Reshaping a minibinder against TusD

A tryptophan sits on a helix of the sulfur-relay protein TusD, with a leucine and a phenylalanine on neighboring turns and loops carrying aromatic and charged residues nearby. This surface of TusD (tRNA 5-methylaminomethyl-2-thiouridine synthase, from Saccharospirillaceae) is the target of a 64-residue minibinder. None of these binders has been made or tested, and every structure and binding effect is a prediction.

Target sequence: MRFQLNVYGAPWAANNAADVRCFVEAAWTAGHDIARVFFFFDGVYHGLLSQSPASDEANPLAYWQSLALADVDLLLCIAAASNRGVLDEAESARYQQSVTTSAACFELTGLGQWATGFHDVDRIITFK

Starting binder: SNLNLAKFEEDEIVELFKDIAIDLGFSDEGIRSFFKYLRENFGLSEEDKEILDRVMERVIKLLQ

Folding the sequences together gives this model.
């Protein structure tokens, strides 16, 4: 089976990274595939390169980086991301900002790419 | 490409699009424009067109 995952919860709020990790490990063990993770709402904050949790807290960015190295696409909803100040180099230049705030393993993209999940995946799972 | 909406439960589709419309603050016109974009940019079976139209109206109604 081929999955798309949606993540709505912020890195600090909902254990979304831990829940995604558990699901992905189970899916891969069962011989399934993860096409992409798409981030919406406060979930786009997972894309911040400067996340600095307390030393006794997990930093979910390391997990997302490992997922990208395994060829899972990590996609931030471009409108949700820019509304929250999560910008790649292109969006930073477009809004004439002095900083890029998204980690390089994420791609900012629009709802057209999100909609392709109805075509090329078998299930869409949402982590709120 | 074809969206293949018929393989999903309609209530699940409504929930997904409702969540997106809330996150992005779409007006009714914004919702209609987005669904028009999907209709125009993806191949749809007649069944998928009917689903998409119902989903659009249900999302608009839920957000009123």
């Amino acid at each position: 089976m081929r999955f798309q995952l949606n993540v709505y919860g912020a890195p600090w709020a909902a254990n979304n990274a831990a829940d995604v990790r558990c699901f992905v490990e189970a899916a891969w063990t069962a011989g399934h595939d993860i096409a992409r993770v798409f981030f919406f709402f406060d979930g786009v904050y997972h894309g911040l390169l400067s996340q600095s949790p307390a030393s006794d807290e997990a930093n979910p960015l390391a997990y997302w980086q490992s997922l990208a190295l395994a060829d899972v696409d990590l996609l931030l909803c471009i409108a949700a991301a820019s509304n929250r100040g999560v910008l790649d180099e292109a969006e930073s230049a477009r809004y004439q900002q002095s900083v890029t705030t998204s980690a390089a393993c994420f791609e900012l993209t629009g709802l057209g790419q999100w909609a392709t999940g109805f075509h090329d995946v078998d299930r869409i799972i949402t982590f709120k | 490409s074809n969206l293949n909406l018929a393989k999903f439960e309609e209530d699940e589709i409504v929930e997904l699009f409702k969540d997106i419309a809330i996150d992005l603050g779409f007006s009714d016109e914004g919702i209609r424009s987005f669904f028009k974009y999907l209709r125009e940019n993806f191949g749809l079976s007649e069944e998928d067109k009917e689903i998409l139209d119902r989903v659009m109206e249900r999302v608009i109604k839920l957000l009123q």

In the starting model, the binder's opening loop runs along target Phe118 and its neighbors. Its first helix crosses the tryptophan, Trp114, and reaches target Phe40 and Phe41. Each mutant is built from the best design so far and compared with it.

What happens with Asn2→Ile, Phe8→Lys, Asp19→Ile and Leu24→Glu?

Prediction: The modelled interface deteriorates sharply, and the changes are dropped. In the starting design, binder Phe8 lies against target Phe118 and Ile124, binder Asp19 hydrogen-bonds to target Tyr8, and binder Leu24 meets a largely nonpolar patch. Putting charges on oily surfaces while removing a polar bond is plausibly costly, but the mutant has no reliable pose to inspect.

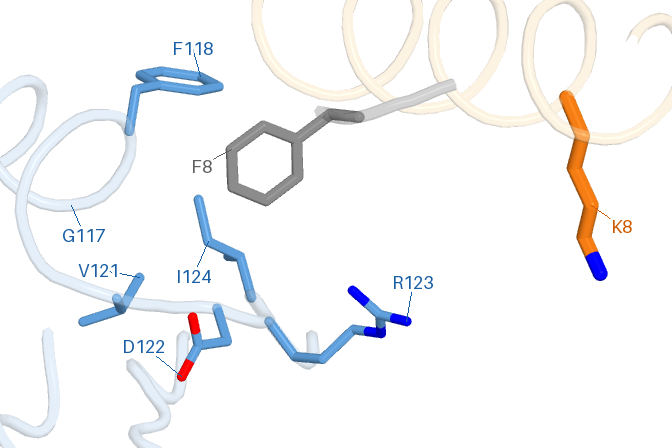
Phe8→Lys laid onto the earlier pose, with the old side chain gray, the new one orange, and target residues including Phe118 and Ile124 blue. The close-ups each come from a single predicted structure, whose polar contacts are dashed; the text counts only contacts that most of the models share.

How does the opening loop respond to Leu3→Gln and Lys7→Ser?

Prediction: This mutant is predicted to bind worse and is set aside. Binder Leu3 originally touches target Ala115, and binder Lys7 hydrogen-bonds to the backbone of target Val121. Serine may be too short for that bond, though the new placement is uncertain.

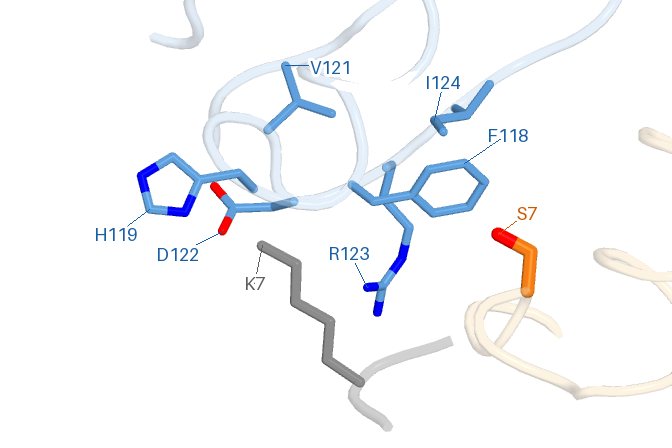
Lys7→Ser laid onto the earlier pose, near target Val121 and Asp122.

What about Glu15→Gln, Phe17→Gln, Ile22→Phe and Asp23→Ala, all in the first helix?

Prediction: Predicted affinity falls steeply, so the starting design stays. The changes remove the acids that pair with target Lys128 and Arg84, along with the ring that rests on target Trp114 and Phe118. Any of these losses could matter, and the mutant cannot be placed with confidence.

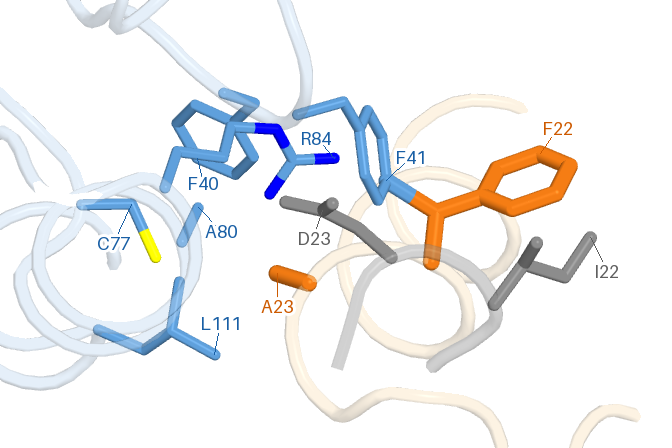
Asp23→Ala and Ile22→Phe, with target Phe40, Phe41 and Arg84.

What do Ser1→Gln and Ile20→Val do?

Prediction: The modelled interface improves, and both changes are carried forward. Binder Val20, in the first helix, meets target Phe40, Leu111 and Trp114 just as isoleucine does, with one carbon fewer. Binder Gln1 only grazes the target, much like serine, and binder Leu3 loses contact with target Ala115. Valine may fit more comfortably among these bulky neighbors, but the contacts do not settle which change helps.

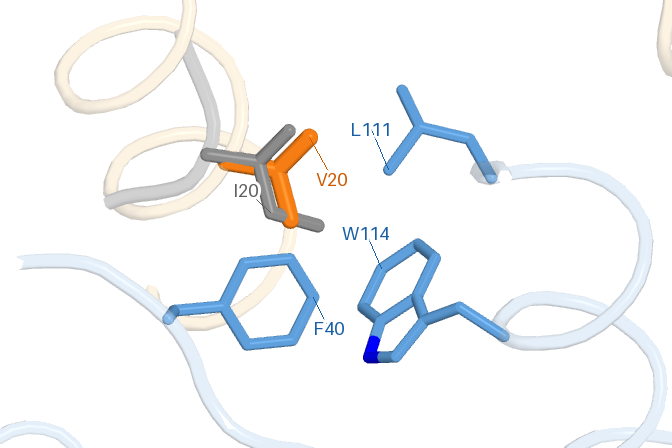
Ile20→Val among target Phe40, Leu111 and Trp114.

How does the binder fare with Asn4→Lys, Leu24→Ala, Glu47→Lys and Glu50→Lys?

Prediction: It is a better predicted binder and becomes the best design so far. Binder Lys4 keeps the backbone hydrogen bond to target Phe118. Binder Ala24 only skims target Ala79 and Leu111, where leucine makes firm contact, and positions 47 and 50 in the third helix have no lasting partners before or after. Binder Asp23 also loses its salt bridge to target Arg84.

The contacts therefore do not explain the gain. The new lysines make a very acidic binder less negative, which might help at longer range.

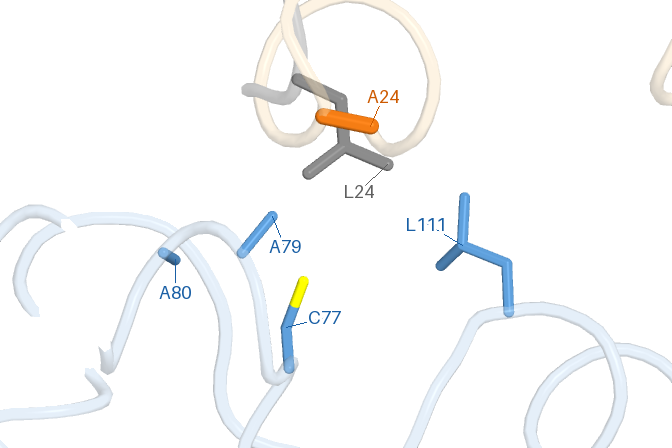
Leu24→Ala beside target Cys77, Ala79, Ala80 and Leu111.

What follows from Glu9→Pro, Ile13→Gln and Glu46→Lys?

Prediction: Predicted affinity rises, and all three changes are kept. Binder positions 9 and 46 make no steady contact in either form, and position 13 only brushes target Phe118. Elsewhere, binder Lys7 gains contact with target Asp122, while binder Leu16 loses target Phe118. Proline restricts the backbone and may steady the loop before the first helix, though the further loss of negative charge is another candidate.

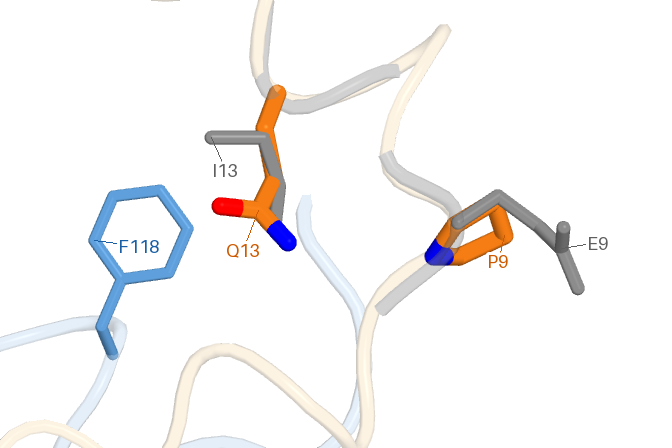
Ile13→Gln and Glu9→Pro, with target Phe118.

What if tryptophan goes in twice, as Gln1→Trp and Val20→Trp?

Prediction: The result is a far poorer predicted binder and is discarded. Binder Trp20 keeps valine's partners and also reaches target Gly110, but binder Phe42 loses target Thr116, and Trp1 touches target His119 more lightly than glutamine does. A large ring at position 20 may wedge the surfaces apart even as it adds contact.

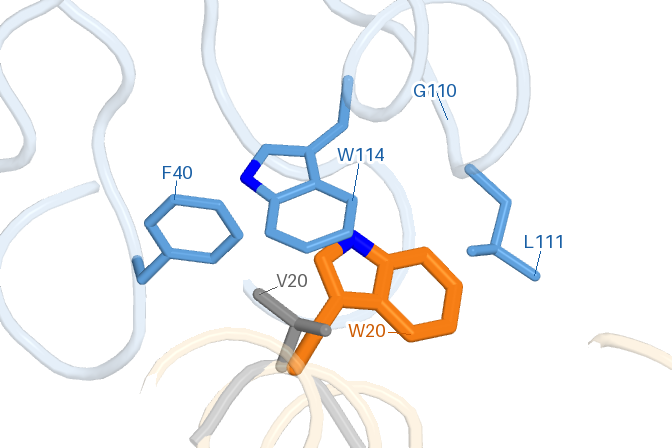
Val20→Trp among target Phe40, Gly110, Leu111 and Trp114.

What is the effect of Gln1→Ser with Asp23→Glu?

Prediction: The modelled interface deteriorates greatly, and neither change is kept. Binder Glu23 preserves aspartate's hydrogen bond to the backbone of target Phe41 and adds contact with target Cys77. Binder Ser1, however, nearly lets go of target His119, and binder Lys7 no longer rests against target Asp122. The longer acid may fit awkwardly, or the opening loop may loosen.

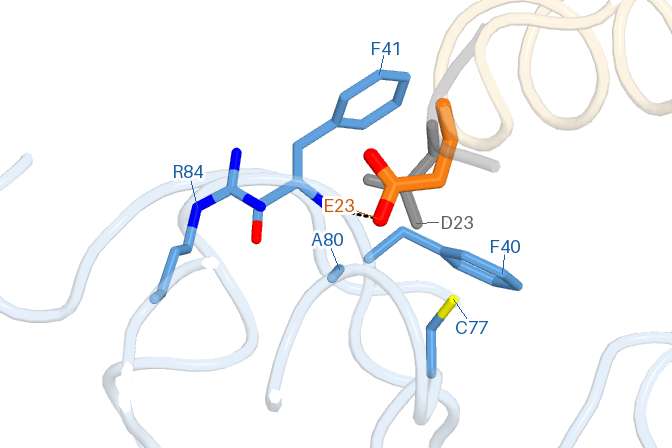
Asp23→Glu near target Phe40, Phe41, Cys77 and Arg84.

How do Leu5→Phe, Val20→Leu, Phe26→Ala and Phe42→His play out?

Prediction: This mutant is predicted to bind much worse and goes no further. Binder positions 5 and 20 keep their partners, but Ala26 and His42 lose the contacts their phenylalanines make with target Leu111 and Thr116. Binder Phe8 also parts from target Arg123. Lost nonpolar coverage is a likely cost, and leucine's extra bulk at position 20 could add to it.

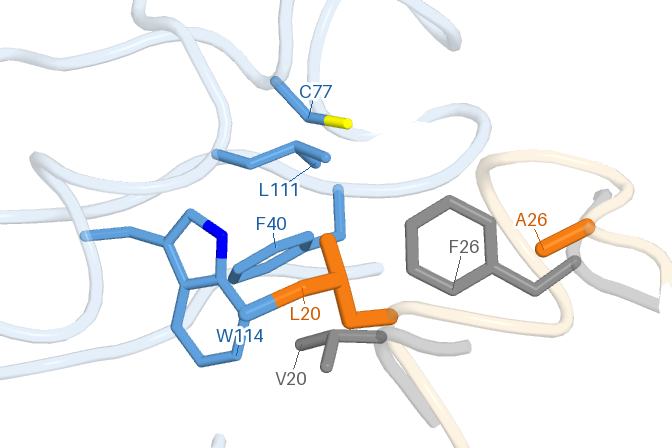
Val20→Leu and Phe26→Ala, with target Phe40, Leu111 and Trp114.

What comes of Asn2→Ser, Asp19→Pro and Phe42→Tyr?

Prediction: Predicted affinity falls a long way, and the best design so far stands. Binder Asp19 hydrogen-bonds to target Tyr8 and lies against target Phe41. Proline cannot make that side-chain bond and tends to disrupt helices, so it is the natural suspect, although no dependable pose emerges.

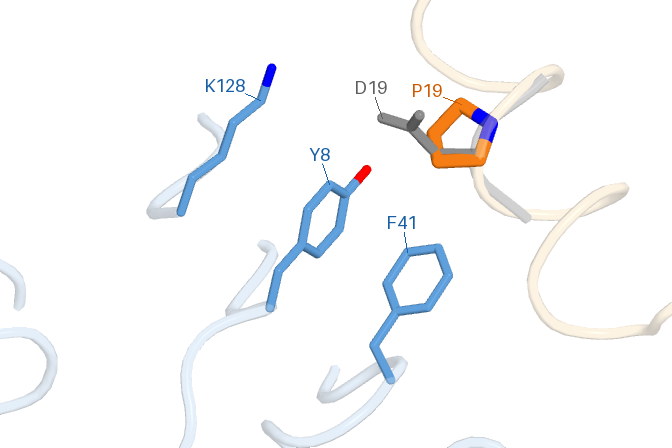
Asp19→Pro near target Tyr8, Phe41 and Lys128.

And if leucines arrive as Lys4→Leu, Glu12→Leu and Asp19→Leu?

Prediction: This is a much poorer predicted binder, and it is dropped. Beforehand, binder Lys4 bonds through its backbone and Glu12 has no steady partner, leaving Asp19 as the one whose side chain engages the target. That points toward position 19, but the mutant's arrangement is too uncertain to confirm it.

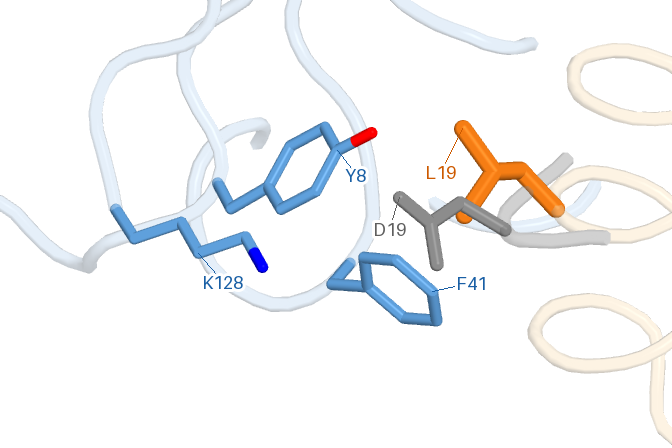
Asp19→Leu near target Tyr8, Phe41 and Lys128.

What do the arginines in Lys7→Arg and Ala24→Arg bring?

Prediction: The mutant is predicted to bind far worse, so both are left behind. Binder Lys7 bonds to the backbone of target Val121 and forms a salt bridge with target Asp122, and arginine keeps the charge but alters the geometry. At position 24, it puts a long, charged chain where alanine faces nonpolar target Ala79 and Leu111. With no trustworthy pose, either could be responsible.

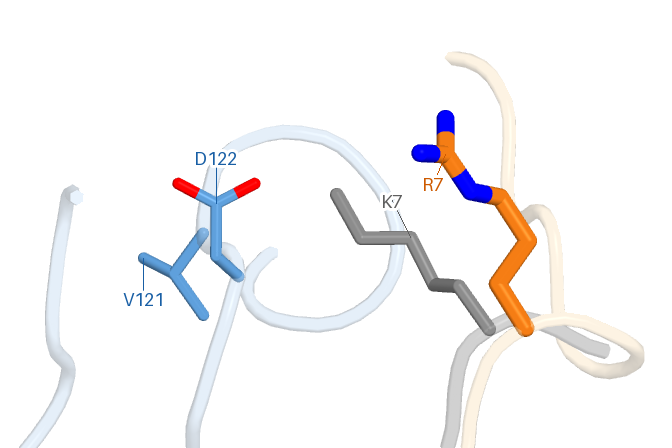
Lys7→Arg laid onto the earlier pose, beside target Val121 and Asp122.

How do Gln1→Ile and Leu5→Val compare?

Prediction: Predicted affinity is about unchanged, and the best design so far is retained. Binder Ile1 takes over the contact with target His119, and Val5 the one with target Phe118, though binder Lys7 sits less closely on target Asp122. These loop positions seem to allow some variety.

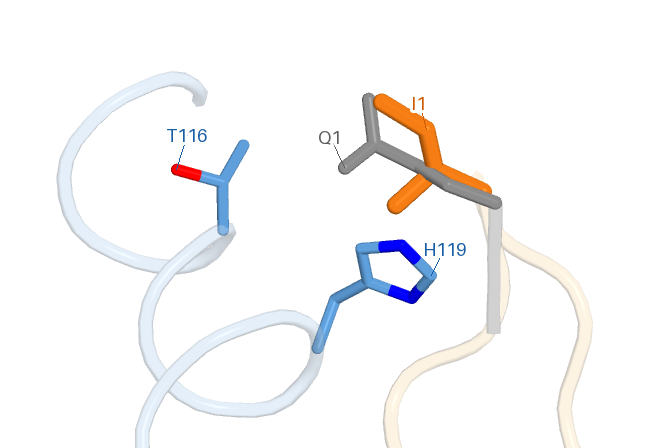
Gln1→Ile, with target Thr116 and His119.

What happens when Leu3→Ile is paired with Phe34→Asp?

Prediction: The modelled interface deteriorates severely, and the pair is rejected. Binder position 3 shifts from target Phe118 to Ala115. Binder Asp34, in the second helix, still meets target Leu111, but binder Val20 and Phe26 both lose it. Contacts gained elsewhere, including the salt bridge from binder Asp23 to target Arg84, do not compensate. Setting a charge against a leucine is a plausible cause.

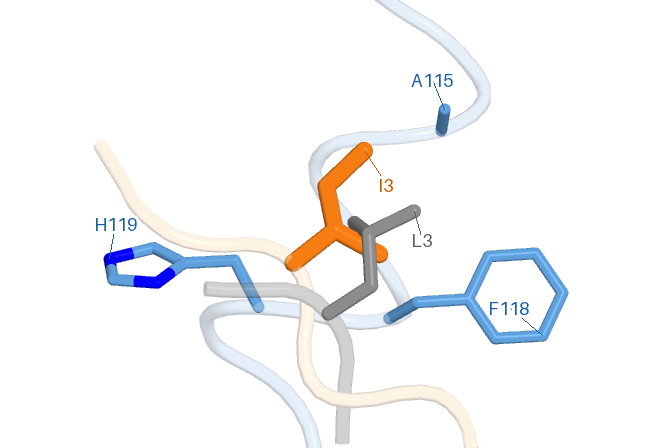
Leu3→Ile near target Ala115, Phe118 and His119.

Where do Lys4→His and Asp19→Leu lead?

Prediction: Predicted affinity falls sharply, and the changes are not adopted. Binder His4 keeps the backbone bond and adds contact with target His119, while binder Lys7 eases off target Asp122. Binder Leu19 still lies against target Tyr8 and Phe41 but lacks the hydrogen bond to the tyrosine, which suggests that filling this space is not enough.

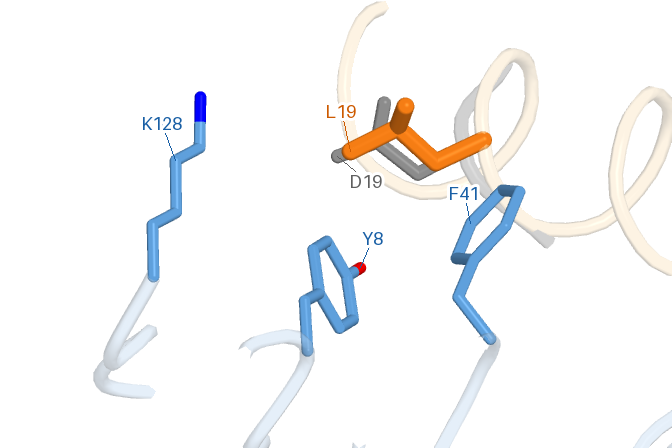
Asp19→Leu, with target Tyr8, Phe41 and Lys128.

What about Gln1→Ser, Gln13→Leu, Asp23→Glu and Phe26→Met?

Prediction: Together they give a far poorer predicted binder, and none is kept. Binder Leu13 makes fuller contact with target Phe118, and binder Glu23 pairs with target Arg84 but gives up the backbone bond to target Phe41. Binder Met26 and Ser1 retain only glancing contact with target Leu111 and His119, respectively. The losses apparently outweigh the gains.

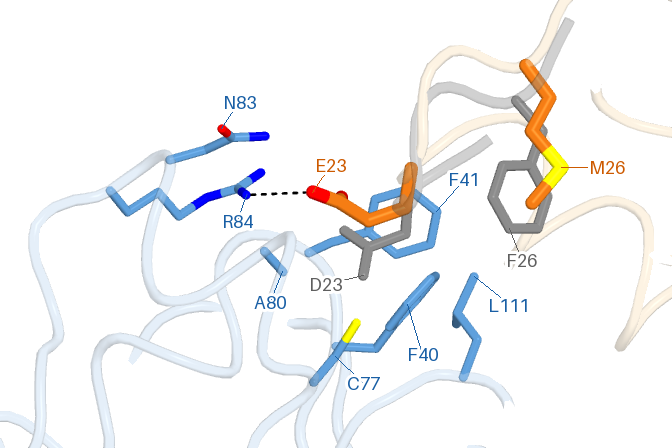
Asp23→Glu and Phe26→Met, with target Phe41, Arg84 and Leu111.

The best design overall carries Ser1→Gln, Asn4→Lys, Glu9→Pro, Ile13→Gln, Ile20→Val, Leu24→Ala, Glu46→Lys, Glu47→Lys and Glu50→Lys. It is predicted to bind far better than the start, with a confidently modelled interface.

Final binder: QNLKLAKFPEDEQVELFKDVAIDAGFSDEGIRSFFKYLRENFGLSKKDKKILDRVMERVIKLLQ

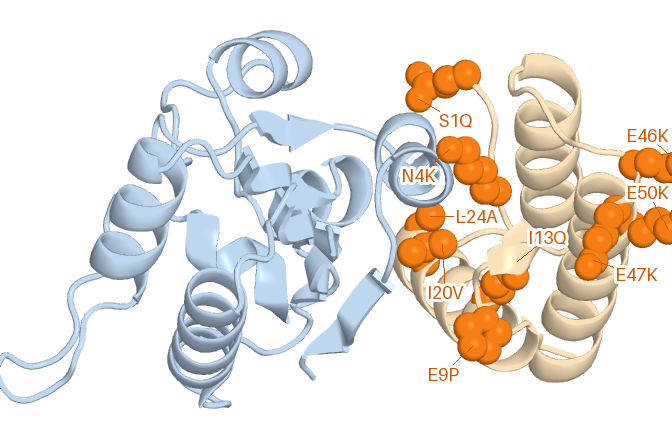
The whole final complex, with the target pale blue, the binder pale orange, and side chains that differ from the start as orange spheres.

The predictions favor a binder that covers target Leu111, Trp114 and Phe118 with nonpolar side chains. Binder Leu3, Leu5, Phe8, Leu16, Phe17 and Val20 do this, with Phe26 and Phe34 closing around target Leu111 and Phe42 covering target Thr116. Compact residues are favored at binder positions 20 and 24, valine and alanine respectively, as is a less negative overall charge.

Around that core, the predictions favor binder Asp19 bonding to target Tyr8, binder Asp23 to the backbone of target Phe41, and binder Lys7 to target Val121 and Asp122, with the opening loop held along target Phe118 and His119. They disfavor bulk at position 20, nonpolar residues at 19, replacing the aspartate at 23, and charges at 8, 24 or 34. Because every mutant combines changes, these preferences for single positions remain inferences.